The starting design is a 64-residue minibinder modelled against a mostly helical patch of an acyltransferase from a Verrucomicrobiaceae bacterium. All structures and binding outcomes described here are computed predictions rather than experimental measurements.

Target sequence: MIGRLAIHLYRFQIRLRNRIFSSAVRGAFLRFGKGSTIQLPASLWGEARVAIGTKVHIGPDSWIQYLGGEQGDAPVIEIGDGCSLSGGVVITAVSKVTLGQNVLIGRNVHISDHSHEFSDPDVPVMKQGLGNIRPVSIGDGAWIGQGVVICPGAVIGKNAVIGANSVVKGTIPDHSVAVGAPARIVRGPQG

Starting design: MINEKEAYEIFKENGVSDETIEYLLVLARANYKDLQPKIGLPYSEFLEIKVKQALEIIEEEAEQ

Modelled complex:
Amino acid sequence: MIGRLAIHLYRFQIRLRNRIFSSAVRGAFLRFGKGSTIQLPASLWGEARVAIGTKVHIGPDSWIQYLGGEQGDAPVIEIGDGCSLSGGVVITAVSKVTLGQNVLIGRNVHISDHSHEFSDPDVPVMKQGLGNIRPVSIGDGAWIGQGVVICPGAVIGKNAVIGANSVVKGTIPDHSVAVGAPARIVRGPQG
Amino acid sequence: MINEKEAYEIFKENGVSDETIEYLLVLARANYKDLQPKIGLPYSEFLEIKVKQALEIIEEEAEQ
């Protein structure tokens, strides 16, 4: 069919642009390992504090941003080897967000280690600044379902599975399955 | 050493679309501006390196 060749040629151009973009920007990152790609379009800010391992694939429409100042040289956002982010993923950090190795992130997952302050009833929230700054970690091999929101302070264990559209606020043990808003353990270690 | 016209022709010969070539050249110029004080190469030499790197990627993607 006439349209099949056009689609093939289009896909080739897209793969080429993504790989060349990734090669062109790798030096701006704290680390950007071999074989890793960022698919366009993408929103990237504060990349000098972002460490990306090897063979990491970041799908299109992702937003990766370090929001803090220029001090320090340790990674604030760290994505381990072999991670796959399916697209539309948001990672914004001021202190620390860490993904282990081989983490699978579904589409439109939102990860943040901070929120806005809102304790002063006499000030608009947007003018109260940032608060609730607590590190986030996602263990090796975890599978984060599409549309999941990972809140400040969340600790997701090795090989844990988070069901689609869940909200994770606390600790999810290794090898467990959690679902819901807020997420509750529905399968996994009993103690 | 190469200029941008030569780079363009090389990419056309390798099946790269006009839009993608313009994108690649914009990236090369941007990288050069950011890196020139550190690397000390003339643009024509830098561009040749970037074209060679891009051709390796093109070959890998064409094998699919």
């Amino acid at each position: 069919m006439i349209g099949r060749l056009a689609i093939h040629l289009y896909r080739f151009q897209i793969r080429l642009r993504n790989r060349i973009f990734s090669s062109a920007v790798r030096g701006a990152f704290l680390r950007f390992g071999k074989g890793s790609t960022i698919q366009l379009p993408a929103s990237l800010w504060g990349e000098a504090r972002v460490a990306i391992g090897t063979k990491v694939h970041i799908g299109p429409d992702s937003w990766i941003q370090y929001l803090g100042g220029e001090q320090g040289d340790a990674p604030v956002i760290e994505i381990g080897d072999g991670c796959s982010l399916s697209g539309g993923v948001v990672i914004t950090a001021v202190s620390k967000v860490t993904l282990g190795q081989n983490v699978l992130i579904g589409r439109n997952v939102h990860i943040s280690d901070h929120s806005h302050e809102f304790s002063d009833p006499d000030v608009p929230v947007m003018k109260q600044g940032l608060g609730n700054i607590r590190p986030v970690s996602i263990g090796d091999g975890a599978w984060i379902g599409q549309g999941v929101v990972i809140c400040p302070g969340a600790v997701i264990g090795k090989n844990a599975v988070i069901g689609a559209n869940s909200v994770v606020k606390g600790t999810i043990p290794d090898h467990s399955v959690a679902v819901g808003a807020p997420a509750r353990i529905v399968r996994g270690p009993q103690g | 050493m190469i200029n941008e016209k030569e780079a363009y022709e090389i990419f056309k010969e390798n099946g790269v679309s006009d839009e993608t070539i313009e994108y690649l050249l914009v990236l090369a110029r941007a990288n050069y501006k950011d890196l020139q004080p550190k690397i000390g190469l003339p643009y024509s030499e830098f561009l040749e390196i970037k074209v060679k790197q891009a051709l390796e990627i093109i070959e890998e993607e064409a094998e699919q």

The binder's loop at Gly15 to Ser17 meets target Gln13 and Leu16. Its second helix runs along target Arg17, Ile20, Phe21 and Ala24 and reaches Leu40, while its third helix covers target Phe12, Arg15, Leu16, Arg19 and Ile20. Each candidate carries swaps in the binder and is compared with the parent, the best design up to that point.

## Candidate 1: positions 16, 19 and 24

Val16 to Leu, Glu19 to Lys and Leu24 to Phe are together disfavored by the calculation. In the parent, Val16 and Leu24 rest against target Leu16 and Ile20, and Glu19 forms a salt bridge with target Arg17. The candidate cannot be placed reliably. Charge repulsion or crowding by the larger side chains could be responsible.

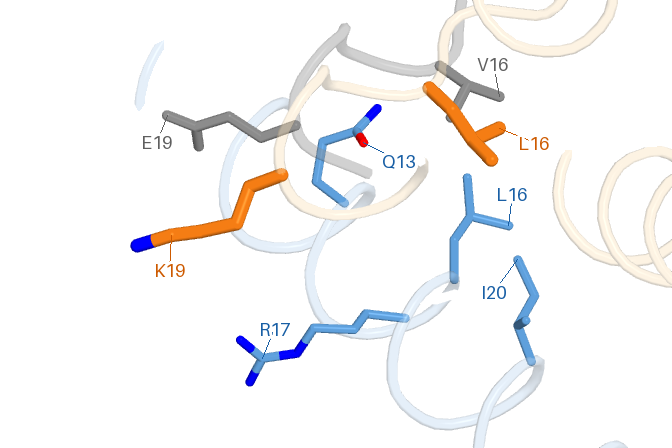
Val16 to Leu and Glu19 to Lys, with old side chains in gray, new ones in orange, and target Gln13, Leu16, Arg17 and Ile20 in blue. These views use one predicted model apiece and draw its polar contacts as dashes; the text goes by what most predictions agree on, which may be fewer bonds.

## Candidate 2: position 58

Ile58 to Val underperforms in silico. The isoleucine, in the third helix, lies against target Leu16, and the candidate has no dependable pose. That contact alone does not explain why losing one methyl group matters here.

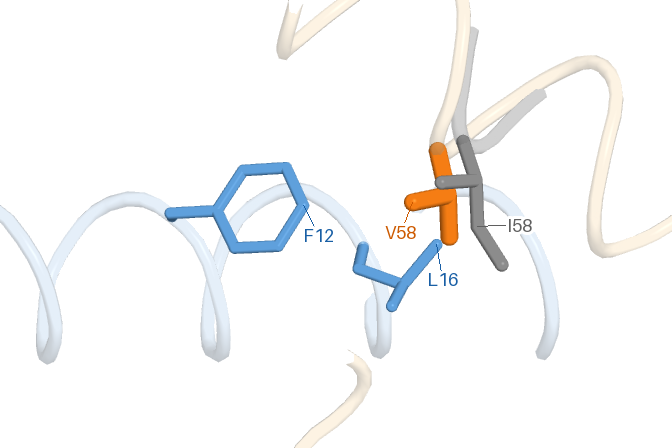
Ile58 to Val, laid onto the parent's pose, with target Phe12 and Leu16.

## Candidate 3: position 34

Asp34 to Ala leaves the prediction essentially unchanged, and the parent stays. Neither side chain at this second-helix position makes a lasting contact with the target, which fits the neutral result.

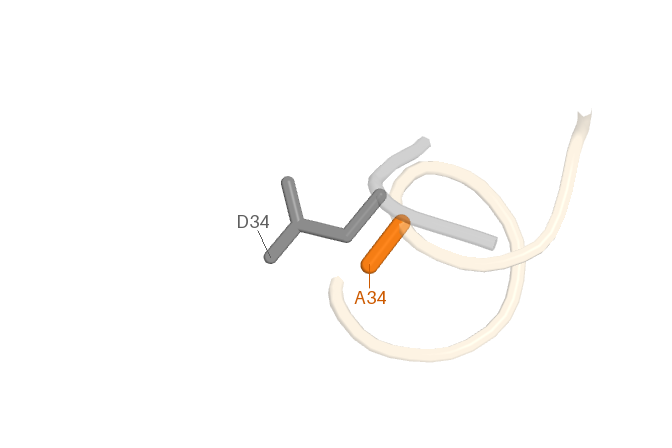
Asp34 to Ala, with no target residue near enough to draw.

## Candidate 4: position 20

Thr20 to Val is expected to hurt. From the second helix, the threonine hydrogen-bonds to target Gln13 and Arg17 and touches Leu16. Valine is similar in size but lacks the hydroxyl, so lost hydrogen bonds probably explain why this candidate finds no clear position on the target.

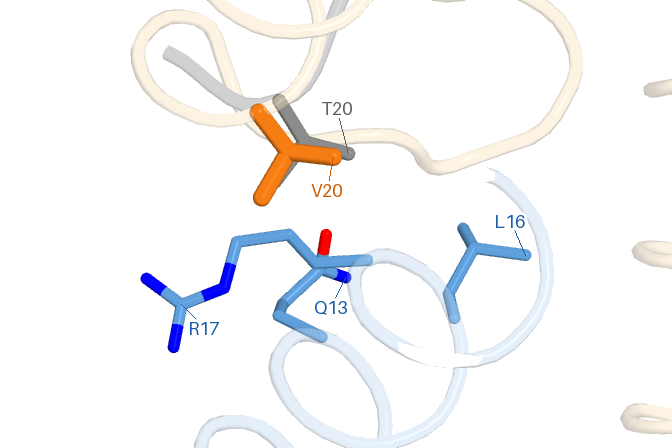
Thr20 to Val beside target Gln13, Leu16 and Arg17.

## Candidate 5: positions 19, 60 and 62

For Glu19 to Lys, Glu60 to Asp and Ala62 to Glu, the predicted effect is negative. The parent's Glu19 and Glu60 pair with target Arg17 and Arg19, while Ala62 grazes target Phe12. No trustworthy complex emerges. Reversing one charge and shortening the other acid may disrupt both salt bridges, though the three swaps cannot be separated.

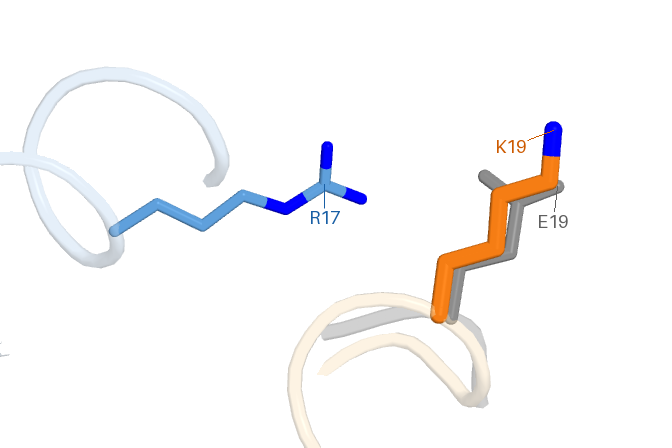
Glu19 to Lys, laid onto the parent's pose, with target Arg17.

## Candidate 6: position 60

Glu60 to Lys is disfavored by the calculation. This third-helix swap replaces the salt-bridge partner of target Arg19 with a positive side chain, and the binder's placement becomes uncertain. An attraction has plausibly turned into a repulsion.

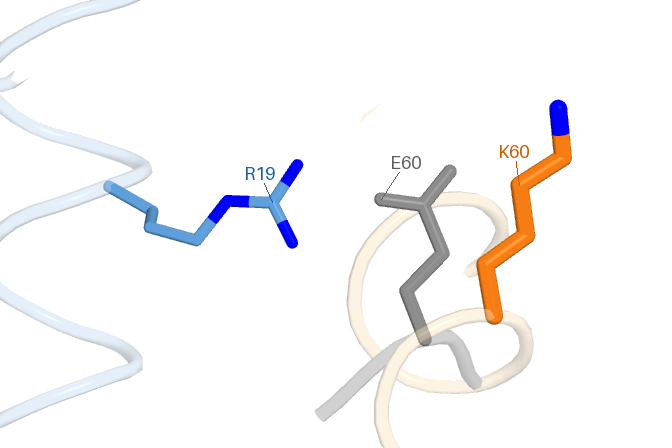
Glu60 to Lys, laid onto the parent's pose, with target Arg19.

## Candidate 7: position 61

Glu61 to Val is about neutral in silico and is not kept. Valine gives up the salt bridges from the third helix to target Arg15 and Arg19. It still lies against target Phe12 and Arg15, and its backbone still hydrogen-bonds to Arg15, suggesting that these contacts matter more here than the charge.

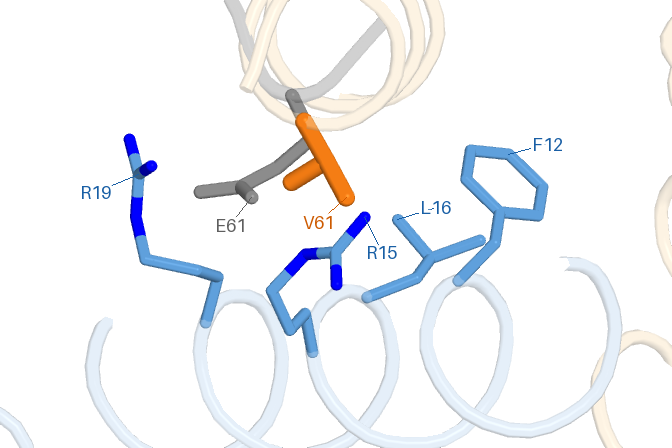
Glu61 to Val among target Phe12, Arg15, Leu16 and Arg19.

## Candidate 8: positions 17, 19 and 20

Ser17 to Gly, Glu19 to Asp and Thr20 to Asn jointly underperform in silico. The original residues, where the loop enters the second helix, form a polar network with target Gln13 and Arg17. The candidate has no convincing pose, perhaps because removing two hydroxyls and shortening the acid spoils that network's geometry.

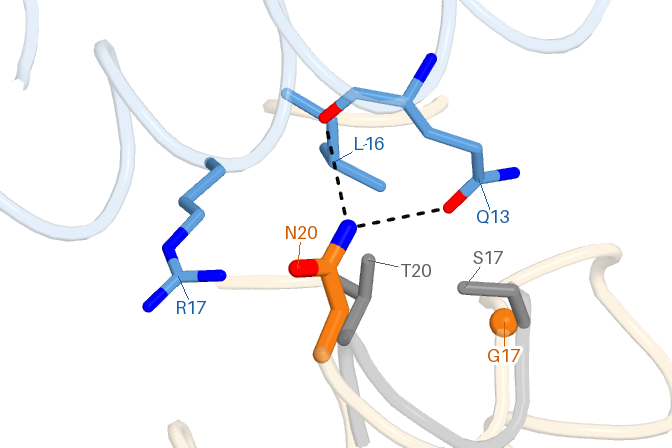
Thr20 to Asn and Ser17 to Gly near target Gln13, Leu16 and Arg17.

## Candidate 9: position 23

Tyr23 to Phe is strongly favored by the calculation, and this candidate becomes the parent. Both rings reach from the second helix to target Arg17, Phe21 and Leu40, so no new contact explains the large gain. One inference is that this largely nonpolar site suits a ring with no hydroxyl to draw out of water.

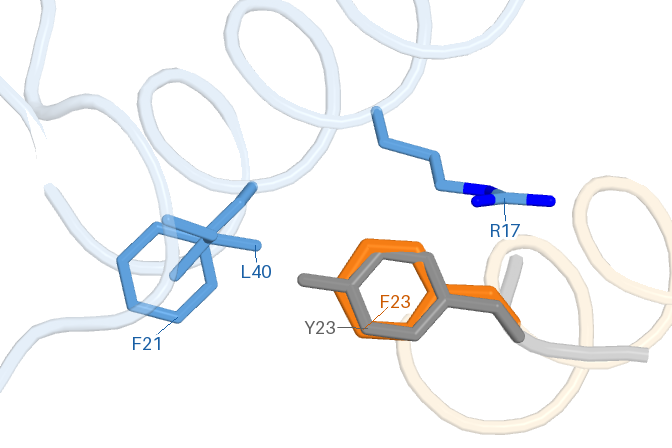
Tyr23 to Phe with target Arg17, Phe21 and Leu40.

## Candidate 10: position 64

Gln64 to Arg has a positive predicted effect and is carried forward. The glutamine at the binder's C-terminus only brushes target Arg15, and the arginine puts a second positive charge near it. That would ordinarily be unfavorable, so the contacts leave this gain unexplained.

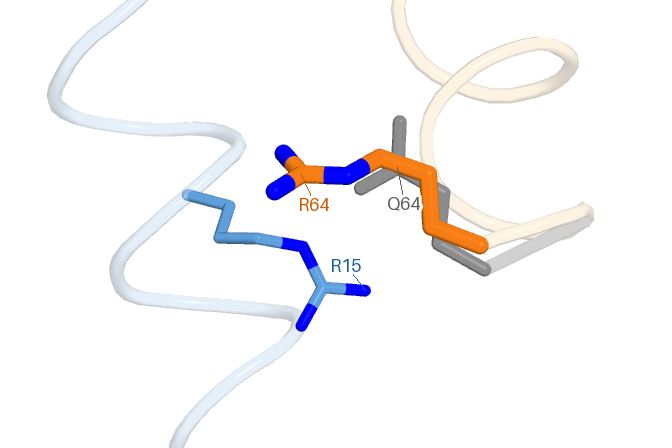
Gln64 to Arg near target Arg15.

## Candidate 11: positions 27, 57 and 64

Leu27 to Phe, Ile57 to Leu and Arg64 to Val are expected to hurt as a set. In the second helix, position 27 keeps target Ala24 but trades Ile20 for Phe21. Position 57 stays against target Arg19, and Val64 settles against target Arg15. Elsewhere, binder Thr20 and Phe23 gain target Leu16 and Ile20, respectively, while binder Glu61 loses Leu16. The rearranged surface may fit less well, but no single swap can be blamed.

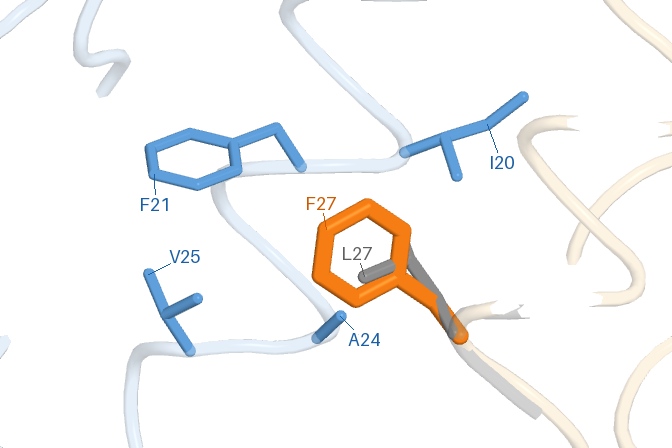
Leu27 to Phe with target Ile20, Phe21, Ala24 and Val25.

## Candidate 12: position 31

Asn31 to Leu is disfavored by the calculation. The second-helix asparagine hydrogen-bonds to the backbone of target Ala24, whereas leucine only leans against that residue. The lost bond seems to outweigh a new contact between binder Ile57 and target Ile20.

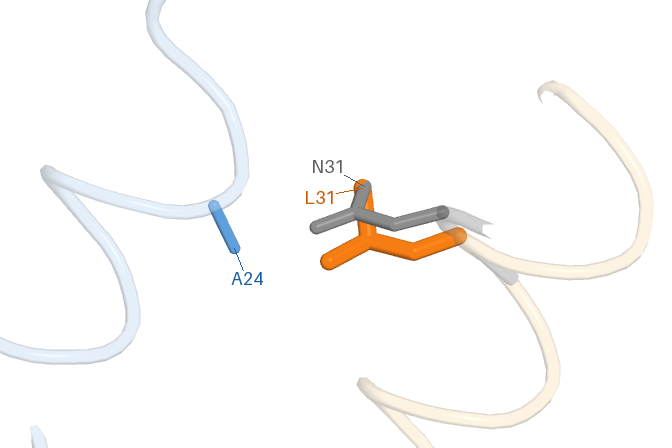
Asn31 to Leu beside target Ala24.

## Candidate 13: positions 3, 15 and 58

With Asn3 to Thr, Gly15 to Asp and Ile58 to Val, the candidate outperforms the parent in silico, and all three swaps are kept. Loop position 3 still has no consistent target contact, the backbone at 15 still hydrogen-bonds to target Gln13, and position 58 still meets target Leu16. These unchanged contacts do not account for the gain. Val58 is disfavored alone in the starting design, so its effect may depend on context or be offset by the accompanying swaps.

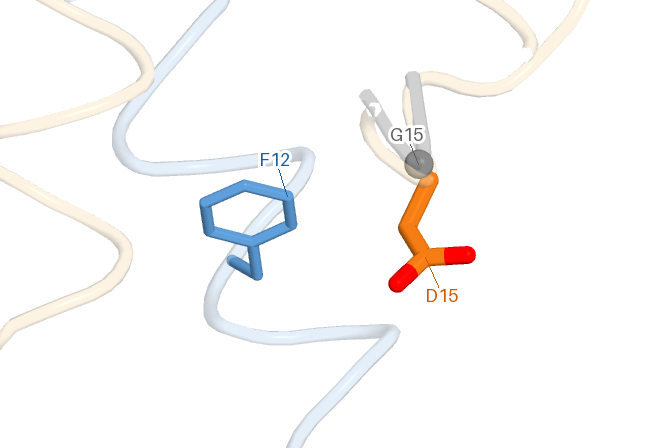
Gly15 to Asp with target Phe12.

## Candidate 14: position 60

The predicted effect of Glu60 to Phe is strongly negative. Phenylalanine cannot form the salt bridge to target Arg19, and no reliable placement is found. Since lysine is also disfavored here, loss of the acid is a likely common cause, with the ring's bulk possibly adding to it.

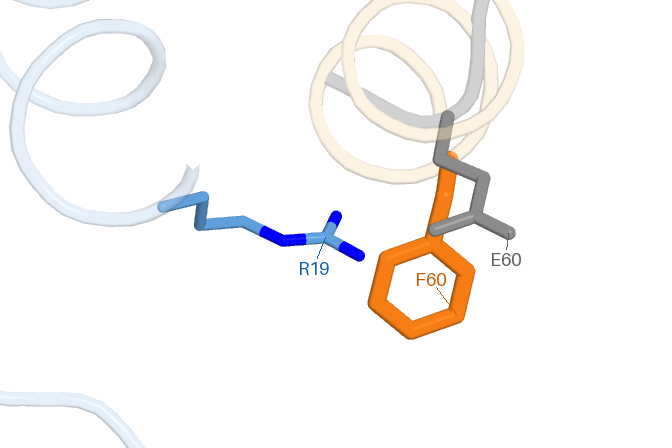
Glu60 to Phe, laid onto the parent's pose, with target Arg19.

## Candidate 15: position 61

Glu61 to Tyr underperforms by a wide margin in silico. Tyrosine stays against target Phe12 and Arg15 and hydrogen-bonds to His8, but loses the salt bridges, the backbone hydrogen bond to Arg15, and contact with Leu16 and Arg19. Binder Ala62 leaves target Phe12, while binder Val16, Leu24 and Leu27 pick up target Phe12, Leu16 and Phe21, respectively. Valine sheds the salt bridges without clear cost in an earlier parent, so a shift forced by the large ring is a likelier cause than lost charge alone.

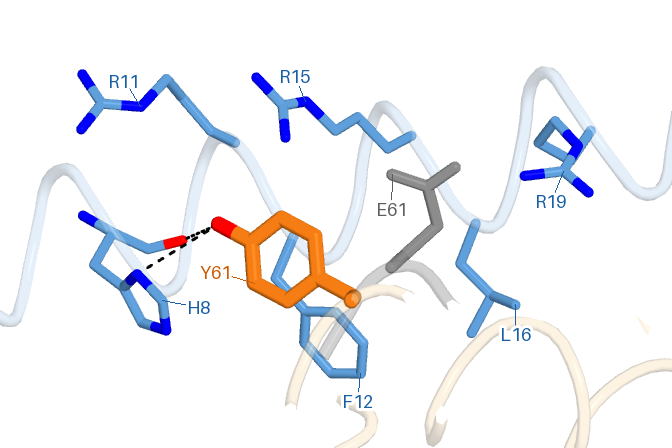
Glu61 to Tyr among target His8, Arg11, Phe12, Arg15, Leu16 and Arg19.

## The resulting design

Candidate 13 is the best design overall. It carries Asn3 to Thr, Gly15 to Asp, Tyr23 to Phe, Ile58 to Val and Gln64 to Arg. It far outperforms the starting design in silico, and its interface is predicted with confidence.

Final design: MITEKEAYEIFKENDVSDETIEFLLVLARANYKDLQPKIGLPYSEFLEIKVKQALEIVEEEAER

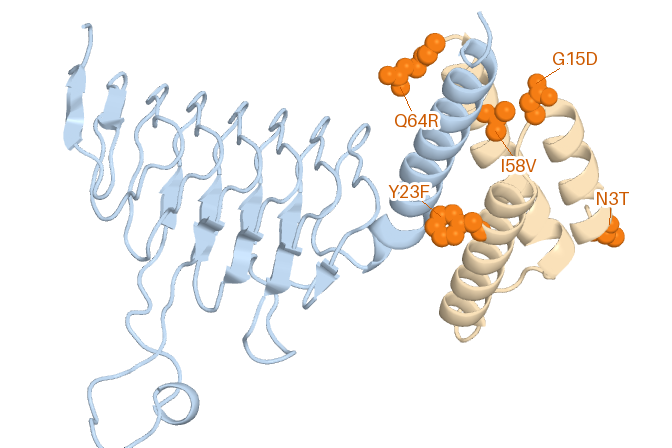
The whole final complex, with the target in pale blue, the binder in pale orange and side chains that differ from the start as orange spheres.

Against this target, the predictions favor a nonpolar center with specific polar contacts around it. The clearest preference is for phenylalanine over tyrosine at binder position 23, facing target Arg17, Phe21 and Leu40. Aliphatic side chains at binder positions 16, 24, 27 and 58 cover target Leu16, Ile20 and Ala24. Around them, the calculation favors Thr20 for hydrogen bonds to target Gln13 and Arg17, Asn31 for the backbone of target Ala24, and Glu60 for target Arg19. Binder Ser17 and Glu19 also appear worth keeping, although they are changed only in combinations. Position 61 accepts glutamate or valine, and arginine is preferred to glutamine at 64 for reasons that remain unclear.

The predictions argue against lysine opposite target Arg17 or Arg19, nonpolar replacements at binder positions 20 and 31, and aromatic rings at 60 and 61. The evidence against lysine at position 19, and against phenylalanine at 24 and 27, comes only from combined swaps and is less certain.